The starting design was an antibody Fv modelled against the minor tail protein of Azeevirinae, possibly just one domain of it. All structures and binding outcomes here were computed rather than measured.

Target: MGQIRTTKTVDTAYALADAELHGSTVTITIDGHAPETGTVSAHPTLPHGYWRFRPISGHRAPLSFHSSDVTEVIFE

Starting Fv: VH: QVQLVQSGAEVKKPGASVKVSCKAFGYTSTRYIVHWVRQAPGQGLEWVGWIIIDRGPTNYAQKFQGRVTMTRDTSISTAYMELSRLRSDDTAVYYCARDDDHRFAAAIWGQGTMVTVSS VL: DIQMTQSPSSVSASVGDRVTIACRASESVDDELNWYQQRPGKAPQLLIYAADFLQSGVPSRFSGSGSGTDFTLTINSLQPEDFATYYCQQSQLLPFTFGGGTKLEIK

The two are predicted to dock like this:
Amino acid sequence: MGQIRTTKTVDTAYALADAELHGSTVTITIDGHAPETGTVSAHPTLPHGYWRFRPISGHRAPLSFHSSDVTEVIFE
Amino acid sequence: QVQLVQSGAEVKKPGASVKVSCKAFGYTSTRYIVHWVRQAPGQGLEWVGWIIIDRGPTNYAQKFQGRVTMTRDTSISTAYMELSRLRSDDTAVYYCARDDDHRFAAAIWGQGTMVTVSS
Amino acid sequence: DIQMTQSPSSVSASVGDRVTIACRASESVDDELNWYQQRPGKAPQLLIYAADFLQSGVPSRFSGSGSGTDFTLTINSLQPEDFATYYCQQSQLLPFTFGGGTKLEIK
């Protein structure tokens, strides 16, 4: 199994859309935060460009972010 | 530590408008949501709406739609709520509350601004 | 809109007691449920977010549980400073809505 690394300069919006479409587990780095592993989906409530992140660990709360705040997406 | 300081109490007549400010201190980023929540005397909490600070989108509870406008000036770290066509049942303490990391849970609250609407 | 119903509306308890406060949503809010404490004359303070995550700086005697429509806030070993009104709030669907509050009085 391979890992695919993206950066802000590669358009993280495409990486997030691909992860959602395939239900991929990703490790994301949001600016100012440590990397976290989980799944992503388009945010049901916030405007376009916002996403929901659900950590794989049940001990960490879901959070919401804008795709422009993501510095790295690693496909697991 | 981030602190929210709101503008002072206001007394208004029915039909007027009020604009409440909420200034953040100790902050270096615009990546947060400001919620506005009100509380009539002796009553519970009521969500008025939000503004997403870095990008500007707003959402207002239906009962305030058309009467409320939420804005911000990121250069001075200040959010505003303006409520027009005031009536006596708008008398309340108005809170701004800050929601970092878009968790939809407000960890930091201003001290509240009493708005009294009376003839 | 999602209606939030809290019970009881008030409760009287002694220091050291265990108190539970219930919150029911009119439709599922998944885990999008927060708890706030409001002491008299003060702004609300966040206690619990996402149903059961304790906010930083909140004493461990507070805990939350539930999912879907039925949620509880538990205070173990009640302290005098816990005299306050407690509100649940759903953040699943706009507009966000609060429960009516539960006033906790210390005997």
């Amino acid at each position: 199994m391979g890992q695919i690394r993206t950066t802000k300069t590669v358009d993280t919006a495409y990486a997030l859309a691909d992860a959602e479409l395939h239900g991929s587990t990703v490790t994301i780095t949001i600016d100012g935060h440590a990397p976290e592993t989980g799944t992503v989906s388009a945010h049901p409530t916030l405007p376009h460009g916002y996403w929901r992140f659900r950590p794989i660990s049940g001990h960490r709360a879901p959070l919401s972010f804008h795709s422009s705040d993501v510095t790295e997406v690693i496909f697991e | 530590q981030v602190q929210l300081v709101q503008s002072g109490a206001e007394v208004k007549k029915p039909g007027a408008s009020v604009k409440v400010s909420c200034k953040a201190f100790g902050y270096t980023s615009t990546r947060y949501i400001v919620h506005w929540v009100r509380q009539a005397p002796g009553q519970g909490l009521e969500w008025v709406g939000w503004i997403i600070i870095d990008r500007g989108p707003t959402n207002y509870a239906q009962k305030f739609q058309g009467r409320v406008t939420m804005t911000r000036d990121t250069s001075i770290s200040t959010a505003y709520m303006e409520l027009s066509r005031l009536r006596s049942d708008d008398t309340a303490v108005y809170y701004c509350a800050r929601d970092d990391d878009h968790r939809f849970a407000a960890a930091i609250w201003g001290q509240g601004t009493m708005v009294t609407v009376s003839s | 809109d999602i209606q939030m119903t809290q019970s009881p509306s008030s409760v009287s308890a002694s220091v050291g007691d265990r108190v539970t406060i219930a919150c029911r949503a009119s439709e599922s809010v998944d885990d999008e449920l927060n708890w706030y404490q409001q002491r008299p004359g003060k702004a609300p303070q966040l206690l619990i977010y996402a149903a059961d995550f304790l906010q930083s700086g909140v004493p461990s005697r507070f805990s939350g549980s539930g999912s879907g429509t039925d949620f509880t806030l538990t205070i173990n070993s009640l302290q005098p400073e816990d005299f306050a009104t407690y509100y649940c709030q759903q953040s699943q669907l706009l507009p966000f809505t609060f429960g009516g509050g539960t006033k906790l009085e210390i005997k």

HC and LC mark the antibody's heavy and light chains, and numbering is sequential along each chain.

HC W50, I52, P57 and F104 covered a largely hydrophobic patch formed by target H43, L46, P47 and Y50. Beside it, HC R31 made a salt bridge with target D69, and HC R55 hydrogen-bonded to target H66 and S68. LC E32 paired with target R52, LC F53 lay against the target's H59–A61 loop, and LC L94 rested on target T45.

## HC H102→N and R103→V

The variant carrying HC H102→N and R103→V was predicted to bind less tightly than the parent sequence, here the starting design. In CDR-H3, H102 had leaned on target S64 and hydrogen-bonded to it through its own backbone, while HC R103 had no stable partner. The variant could not be placed confidently, so its contacts offered no explanation.

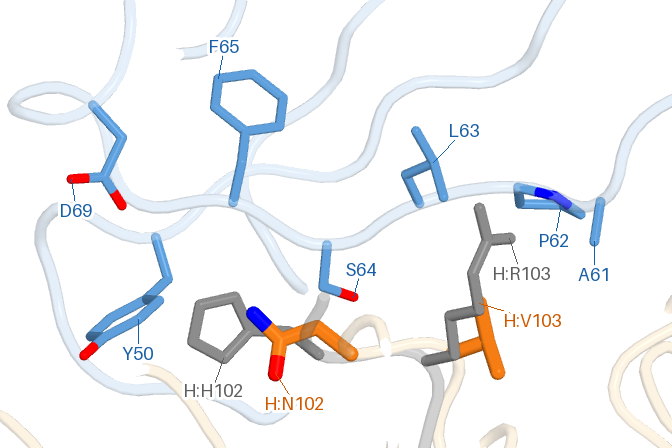
HC H102→N and R103→V near target A61–F65, with old side chains in gray, new ones in orange and target residues in blue. In every panel, a dashed line is a polar contact in that particular model; some don't hold up in repeat predictions, and the text doesn't count them.

## HC H102→Y

Of the parent sequence and the HC H102→Y variant, the better predicted binder was the variant. Where histidine had engaged only target S64, tyrosine packed against L46, Y50, S64 and F65, although the backbone hydrogen bond was lost. HC R31 also gained a hydrogen bond to the target S64 backbone, and HC I52 reached target L46. The larger ring probably buried more of the hydrophobic patch. This variant became the parent sequence.

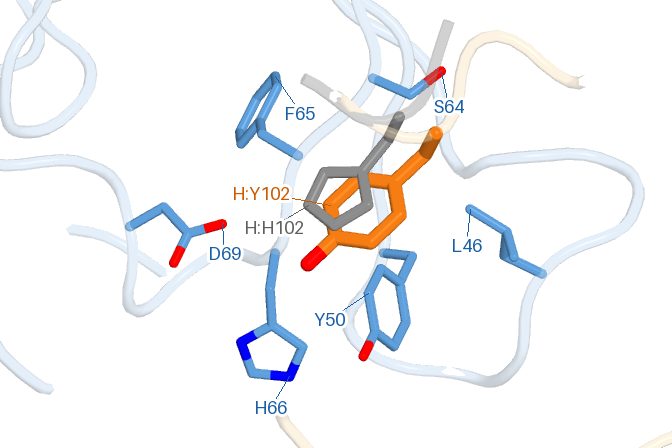
HC H102→Y beside target L46, Y50, S64 and F65.

## HC R55→H

HC R55→H hurt predicted binding and was dropped. At this CDR-H2 position, histidine kept arginine's packing and hydrogen bond with target H66 but lost the hydrogen bond to target S68. The shorter side chain may have left that serine without a partner while adding nothing in return.

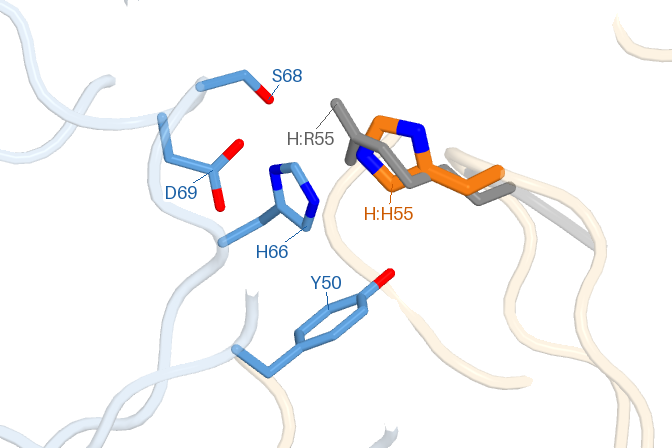
HC R55→H with target Y50, H66, S68 and D69.

## HC D101→H and Y102→L

With HC D101→H and Y102→L, the complex was predicted to be far weaker than with the parent sequence. HC D101 had only grazed target H33 and S64, whereas HC Y102 had packed broadly. Losing that ring was a plausible cause, but no reliable pose emerged and neither substitution was tested alone.

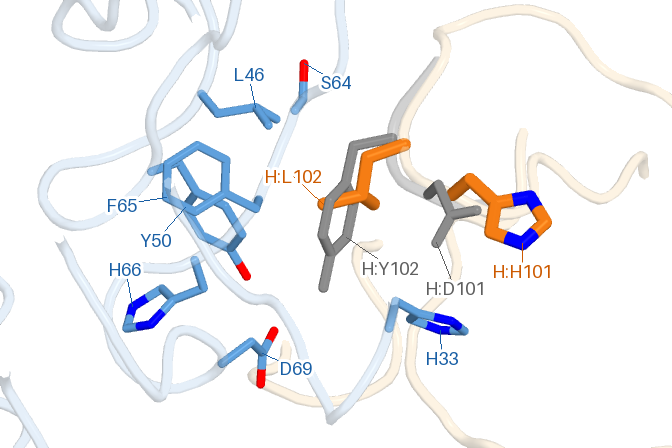
HC D101→H and Y102→L near target H33, L46, Y50 and S64.

## HC W50→T

Between the HC W50→T variant and the parent sequence, the prediction favored the parent. The CDR-H2 tryptophan had covered target L46, while threonine made no lasting contact. HC I52 also lost target P47, and HC Y102 lost target L46 and Y50, suggesting that the indole supported the surrounding packing. New contacts, including salt bridges from HC R55 to target D69 and LC D31 to target R54, did not compensate.

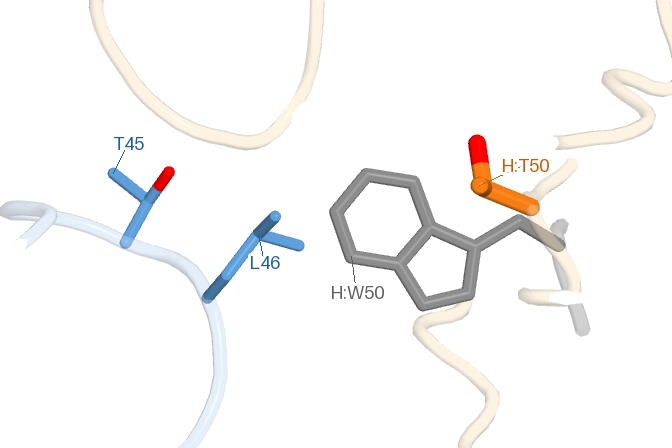
HC W50→T beside target T45 and L46.

## LC Q92→H and L94→H

Together, LC Q92→H and L94→H were about neutral for predicted binding and were not kept. In CDR-L3, position 92 skimmed target T45 before and after, while packing at position 94 loosened to a light touch. A few HC contacts also disappeared, including F104 against target T45, at no evident cost.

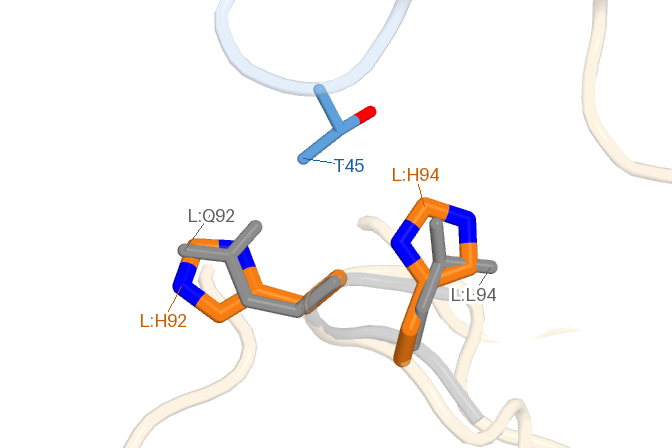
LC Q92→H and L94→H around target T45.

## HC P57→W and LC F53→H

The variant combining HC P57→W and LC F53→H was predicted to bind far less tightly than the parent sequence. The proline had sat against target P47, and the phenylalanine against target H59, R60 and A61. Tryptophan may have crowded the first site, or the more polar histidine may have suited the second poorly, but without a trustworthy pose both remained guesses.

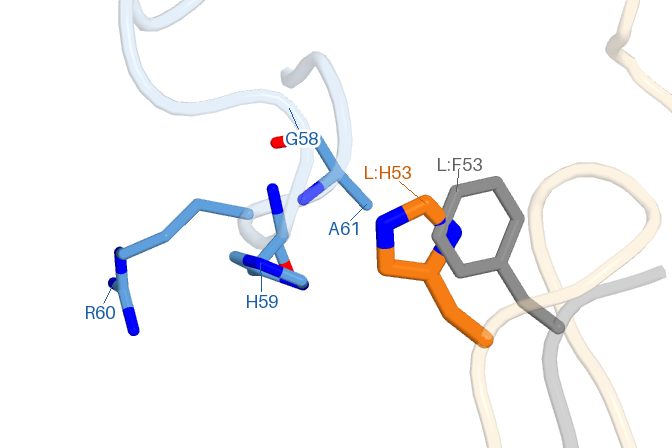
LC F53→H beside target G58–A61.

## HC R31→Y and I33→V

Of the parent sequence and the variant with HC R31→Y and I33→V, the parent was by far the better predicted binder. In CDR-H1, R31 had paired with target D69 and hydrogen-bonded to the target S64 backbone, while HC I33 had only brushed target L46. Tyrosine cannot form a salt bridge, which made the lost charge a reasonable suspect. However, the variant's placement was uncertain, and the valine could not be ruled out.

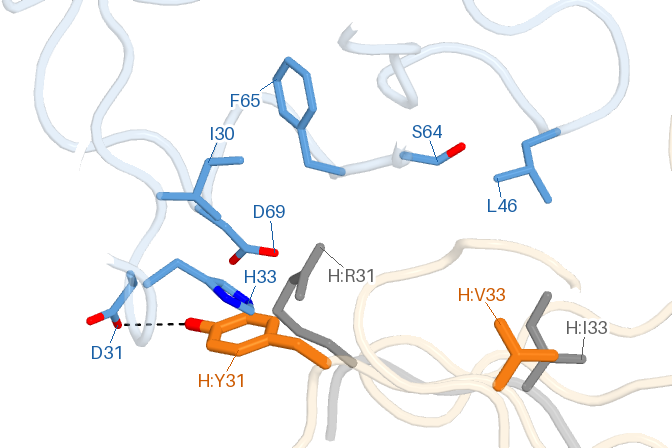
HC R31→Y and I33→V with target D31, L46, S64 and D69.

## LC E32→Y and Y49→G

The combination of LC E32→Y and Y49→G weakened modelled binding. In CDR-L1, tyrosine replaced the salt bridge to target R52 with a hydrogen bond and packing, and the framework glycine gave up a faint contact with target A61. HC R55 lost its hydrogen bond to target H66. HC D101 gained hydrogen bonds to target H33 and S64, and LC D31 paired with target R54, but these were not enough. Target R52 may prefer an acidic partner, though this variant did not isolate that.

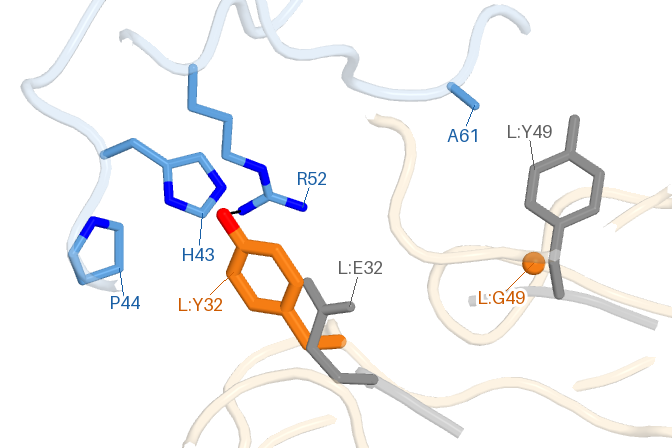
LC E32→Y and Y49→G near target R52 and A61.

## HC D101→E and LC S91→E

The variant with HC D101→E and LC S91→E was predicted to bind more tightly than the parent sequence, and replaced it. Glutamate, one methylene longer than aspartate, turned a glancing contact with target H33 into a hydrogen bond. LC E91 just reached target T45, where serine had made no consistent contact.

Elsewhere, HC R31 gained a salt bridge to target D31 while losing its bond to target S64. HC I33 took over from I52 against target L46, HC W50 reached target P47, and HC D54 no longer sat near the like charge of target D69. The gain could have come from either substitution or both.

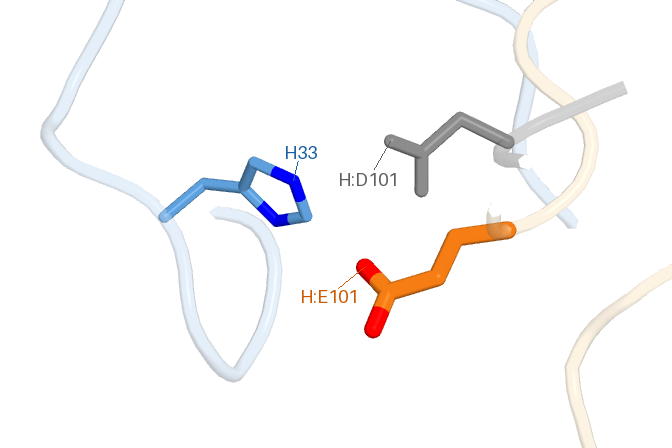
HC D101→E beside target H33.

## HC R55→L

Between the HC R55→L variant and the parent sequence, neither was the clearly better predicted binder, so arginine stayed. Leucine still packed against target Y50 but gave up target H66, S68 and D69. HC R31 shifted toward target Y50, H66 and S68, losing its salt bridge to target D31. Its new hydrogen bond to S68 may explain why leucine was tolerated when histidine had not been, although the parent sequences also differed.

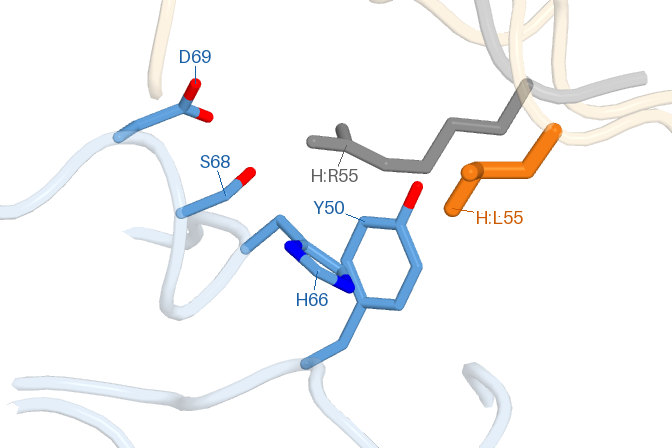
HC R55→L with target Y50, H66, S68 and D69.

## HC E101→F and LC D30→S

HC E101→F with LC D30→S helped predicted binding, and both were carried forward. Phenylalanine traded the hydrogen bond to target H33 for packing against target L46 and Y50, and HC Y102 gained contact with target L63. LC S30 only grazed target R54, where aspartate had had no regular partner. Extra aromatic cover on the hydrophobic patch seemed the likelier explanation, but the two substitutions were never separated.

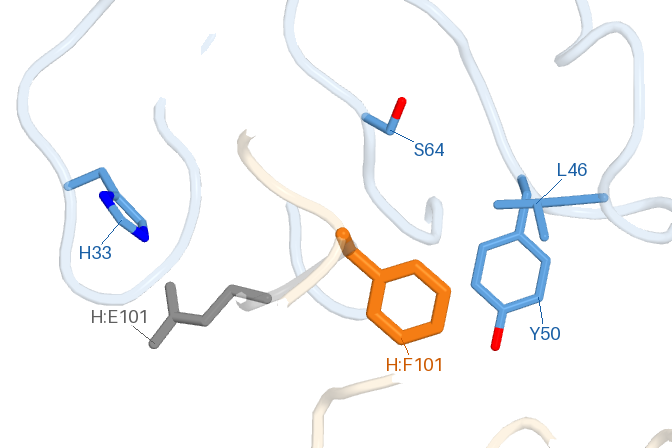
HC E101→F near target H33, L46, Y50 and S64.

## HC R103→Y and F104→W

The variant with HC R103→Y and F104→W was expected to bind about as tightly as the parent sequence, which was retained. Tyrosine settled against target A61 and L63, which arginine had merely brushed. Tryptophan kept target H43 and R52 but lost L46, and HC P57 came away from target P47. The gains and losses apparently cancelled.

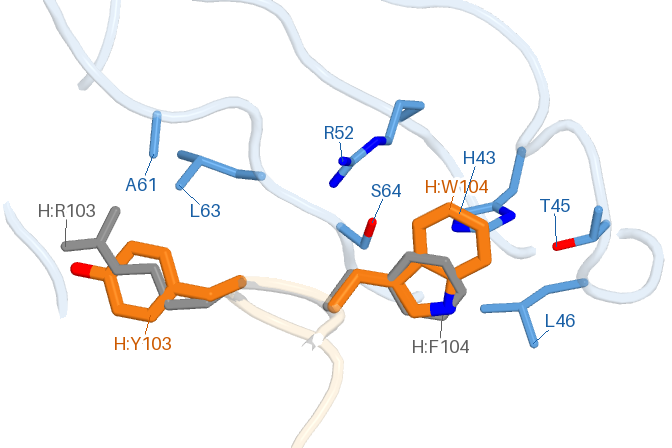
HC R103→Y and F104→W with target H43, L46, R52, A61 and L63.

## HC I33→W and LC F96→N

Compared with the variant carrying HC I33→W and LC F96→N, the parent sequence was the better predicted binder. Tryptophan contacted target L46 as isoleucine had, so its bulk brought no new partner. The small, polar asparagine kept little of phenylalanine's packing against target T45. Either that loss or crowding by the tryptophan could have been responsible.

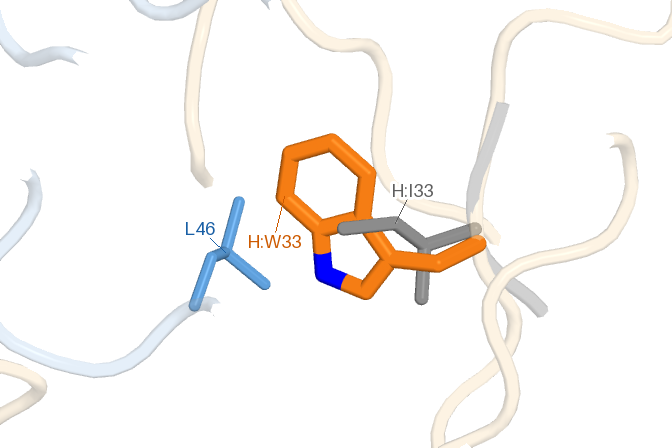
HC I33→W beside target L46.

## LC L94→H

On its own, LC L94→H was neutral for modelled binding and was not adopted. Histidine rested on target T45 just as leucine had, suggesting that this position accepted either side chain.

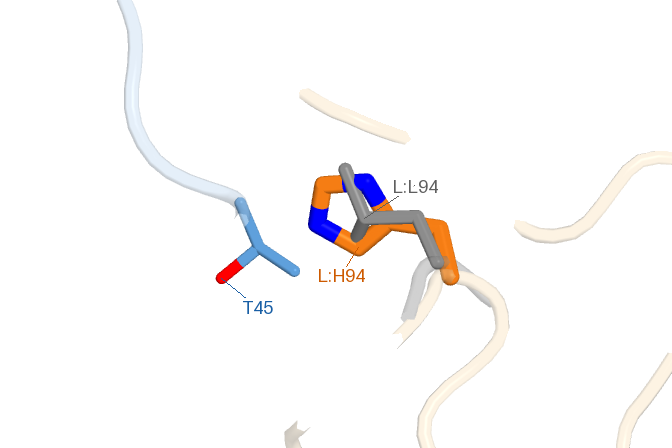
LC L94→H beside target T45.

## The final design and what the predictions favored

The best design carried HC D101→F (by way of glutamate), HC H102→Y, LC D30→S and LC S91→E. It was predicted to bind far better than the starting design, with moderate confidence in the modelled interface.

Final Fv: VH: QVQLVQSGAEVKKPGASVKVSCKAFGYTSTRYIVHWVRQAPGQGLEWVGWIIIDRGPTNYAQKFQGRVTMTRDTSISTAYMELSRLRSDDTAVYYCARDDFYRFAAAIWGQGTMVTVSS VL: DIQMTQSPSSVSASVGDRVTIACRASESVSDELNWYQQRPGKAPQLLIYAADFLQSGVPSRFSGSGSGTDFTLTINSLQPEDFATYYCQQEQLLPFTFGGGTKLEIK

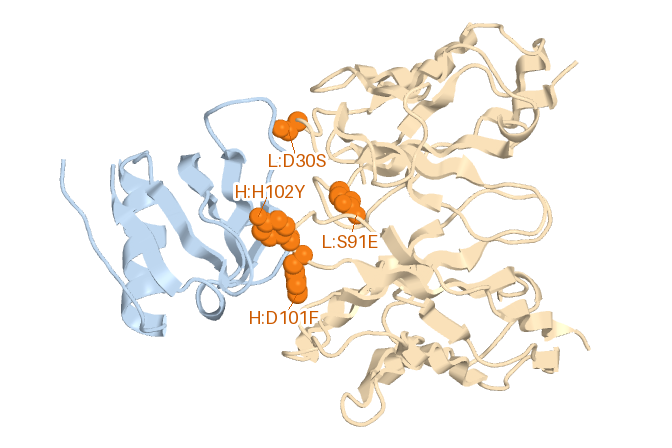
The final complex, with the target in pale blue, the binder in pale orange and side chains that differ from the start as orange spheres.

The predictions favored hydrophobic and aromatic cover over target H43, L46, P47 and Y50, supplied by HC I33, W50, I52, P57, F101 and F104. Tyrosine at HC 102 was the only improvement isolated by a single substitution. It ended up against target I30, H33 and L63, with a backbone hydrogen bond to S64.

Around that core, the favored design matched charges and hydrogen bonds: HC R31 with target D31 and D69, HC R55 with target S68, LC D31 with target R54, and LC E32 with target R52 and R54. Aromatic LC F53 covered the target's H59–A61 loop, and LC F96 met target T45.

The clearest things to avoid were a small polar residue at HC 50 and histidine at HC 55. Paired substitutions also argued, less directly, against removing the charges at HC 31 and LC 32, losing the rings at HC 102, LC 53 and LC 96, or putting tryptophan at HC 33 or 57.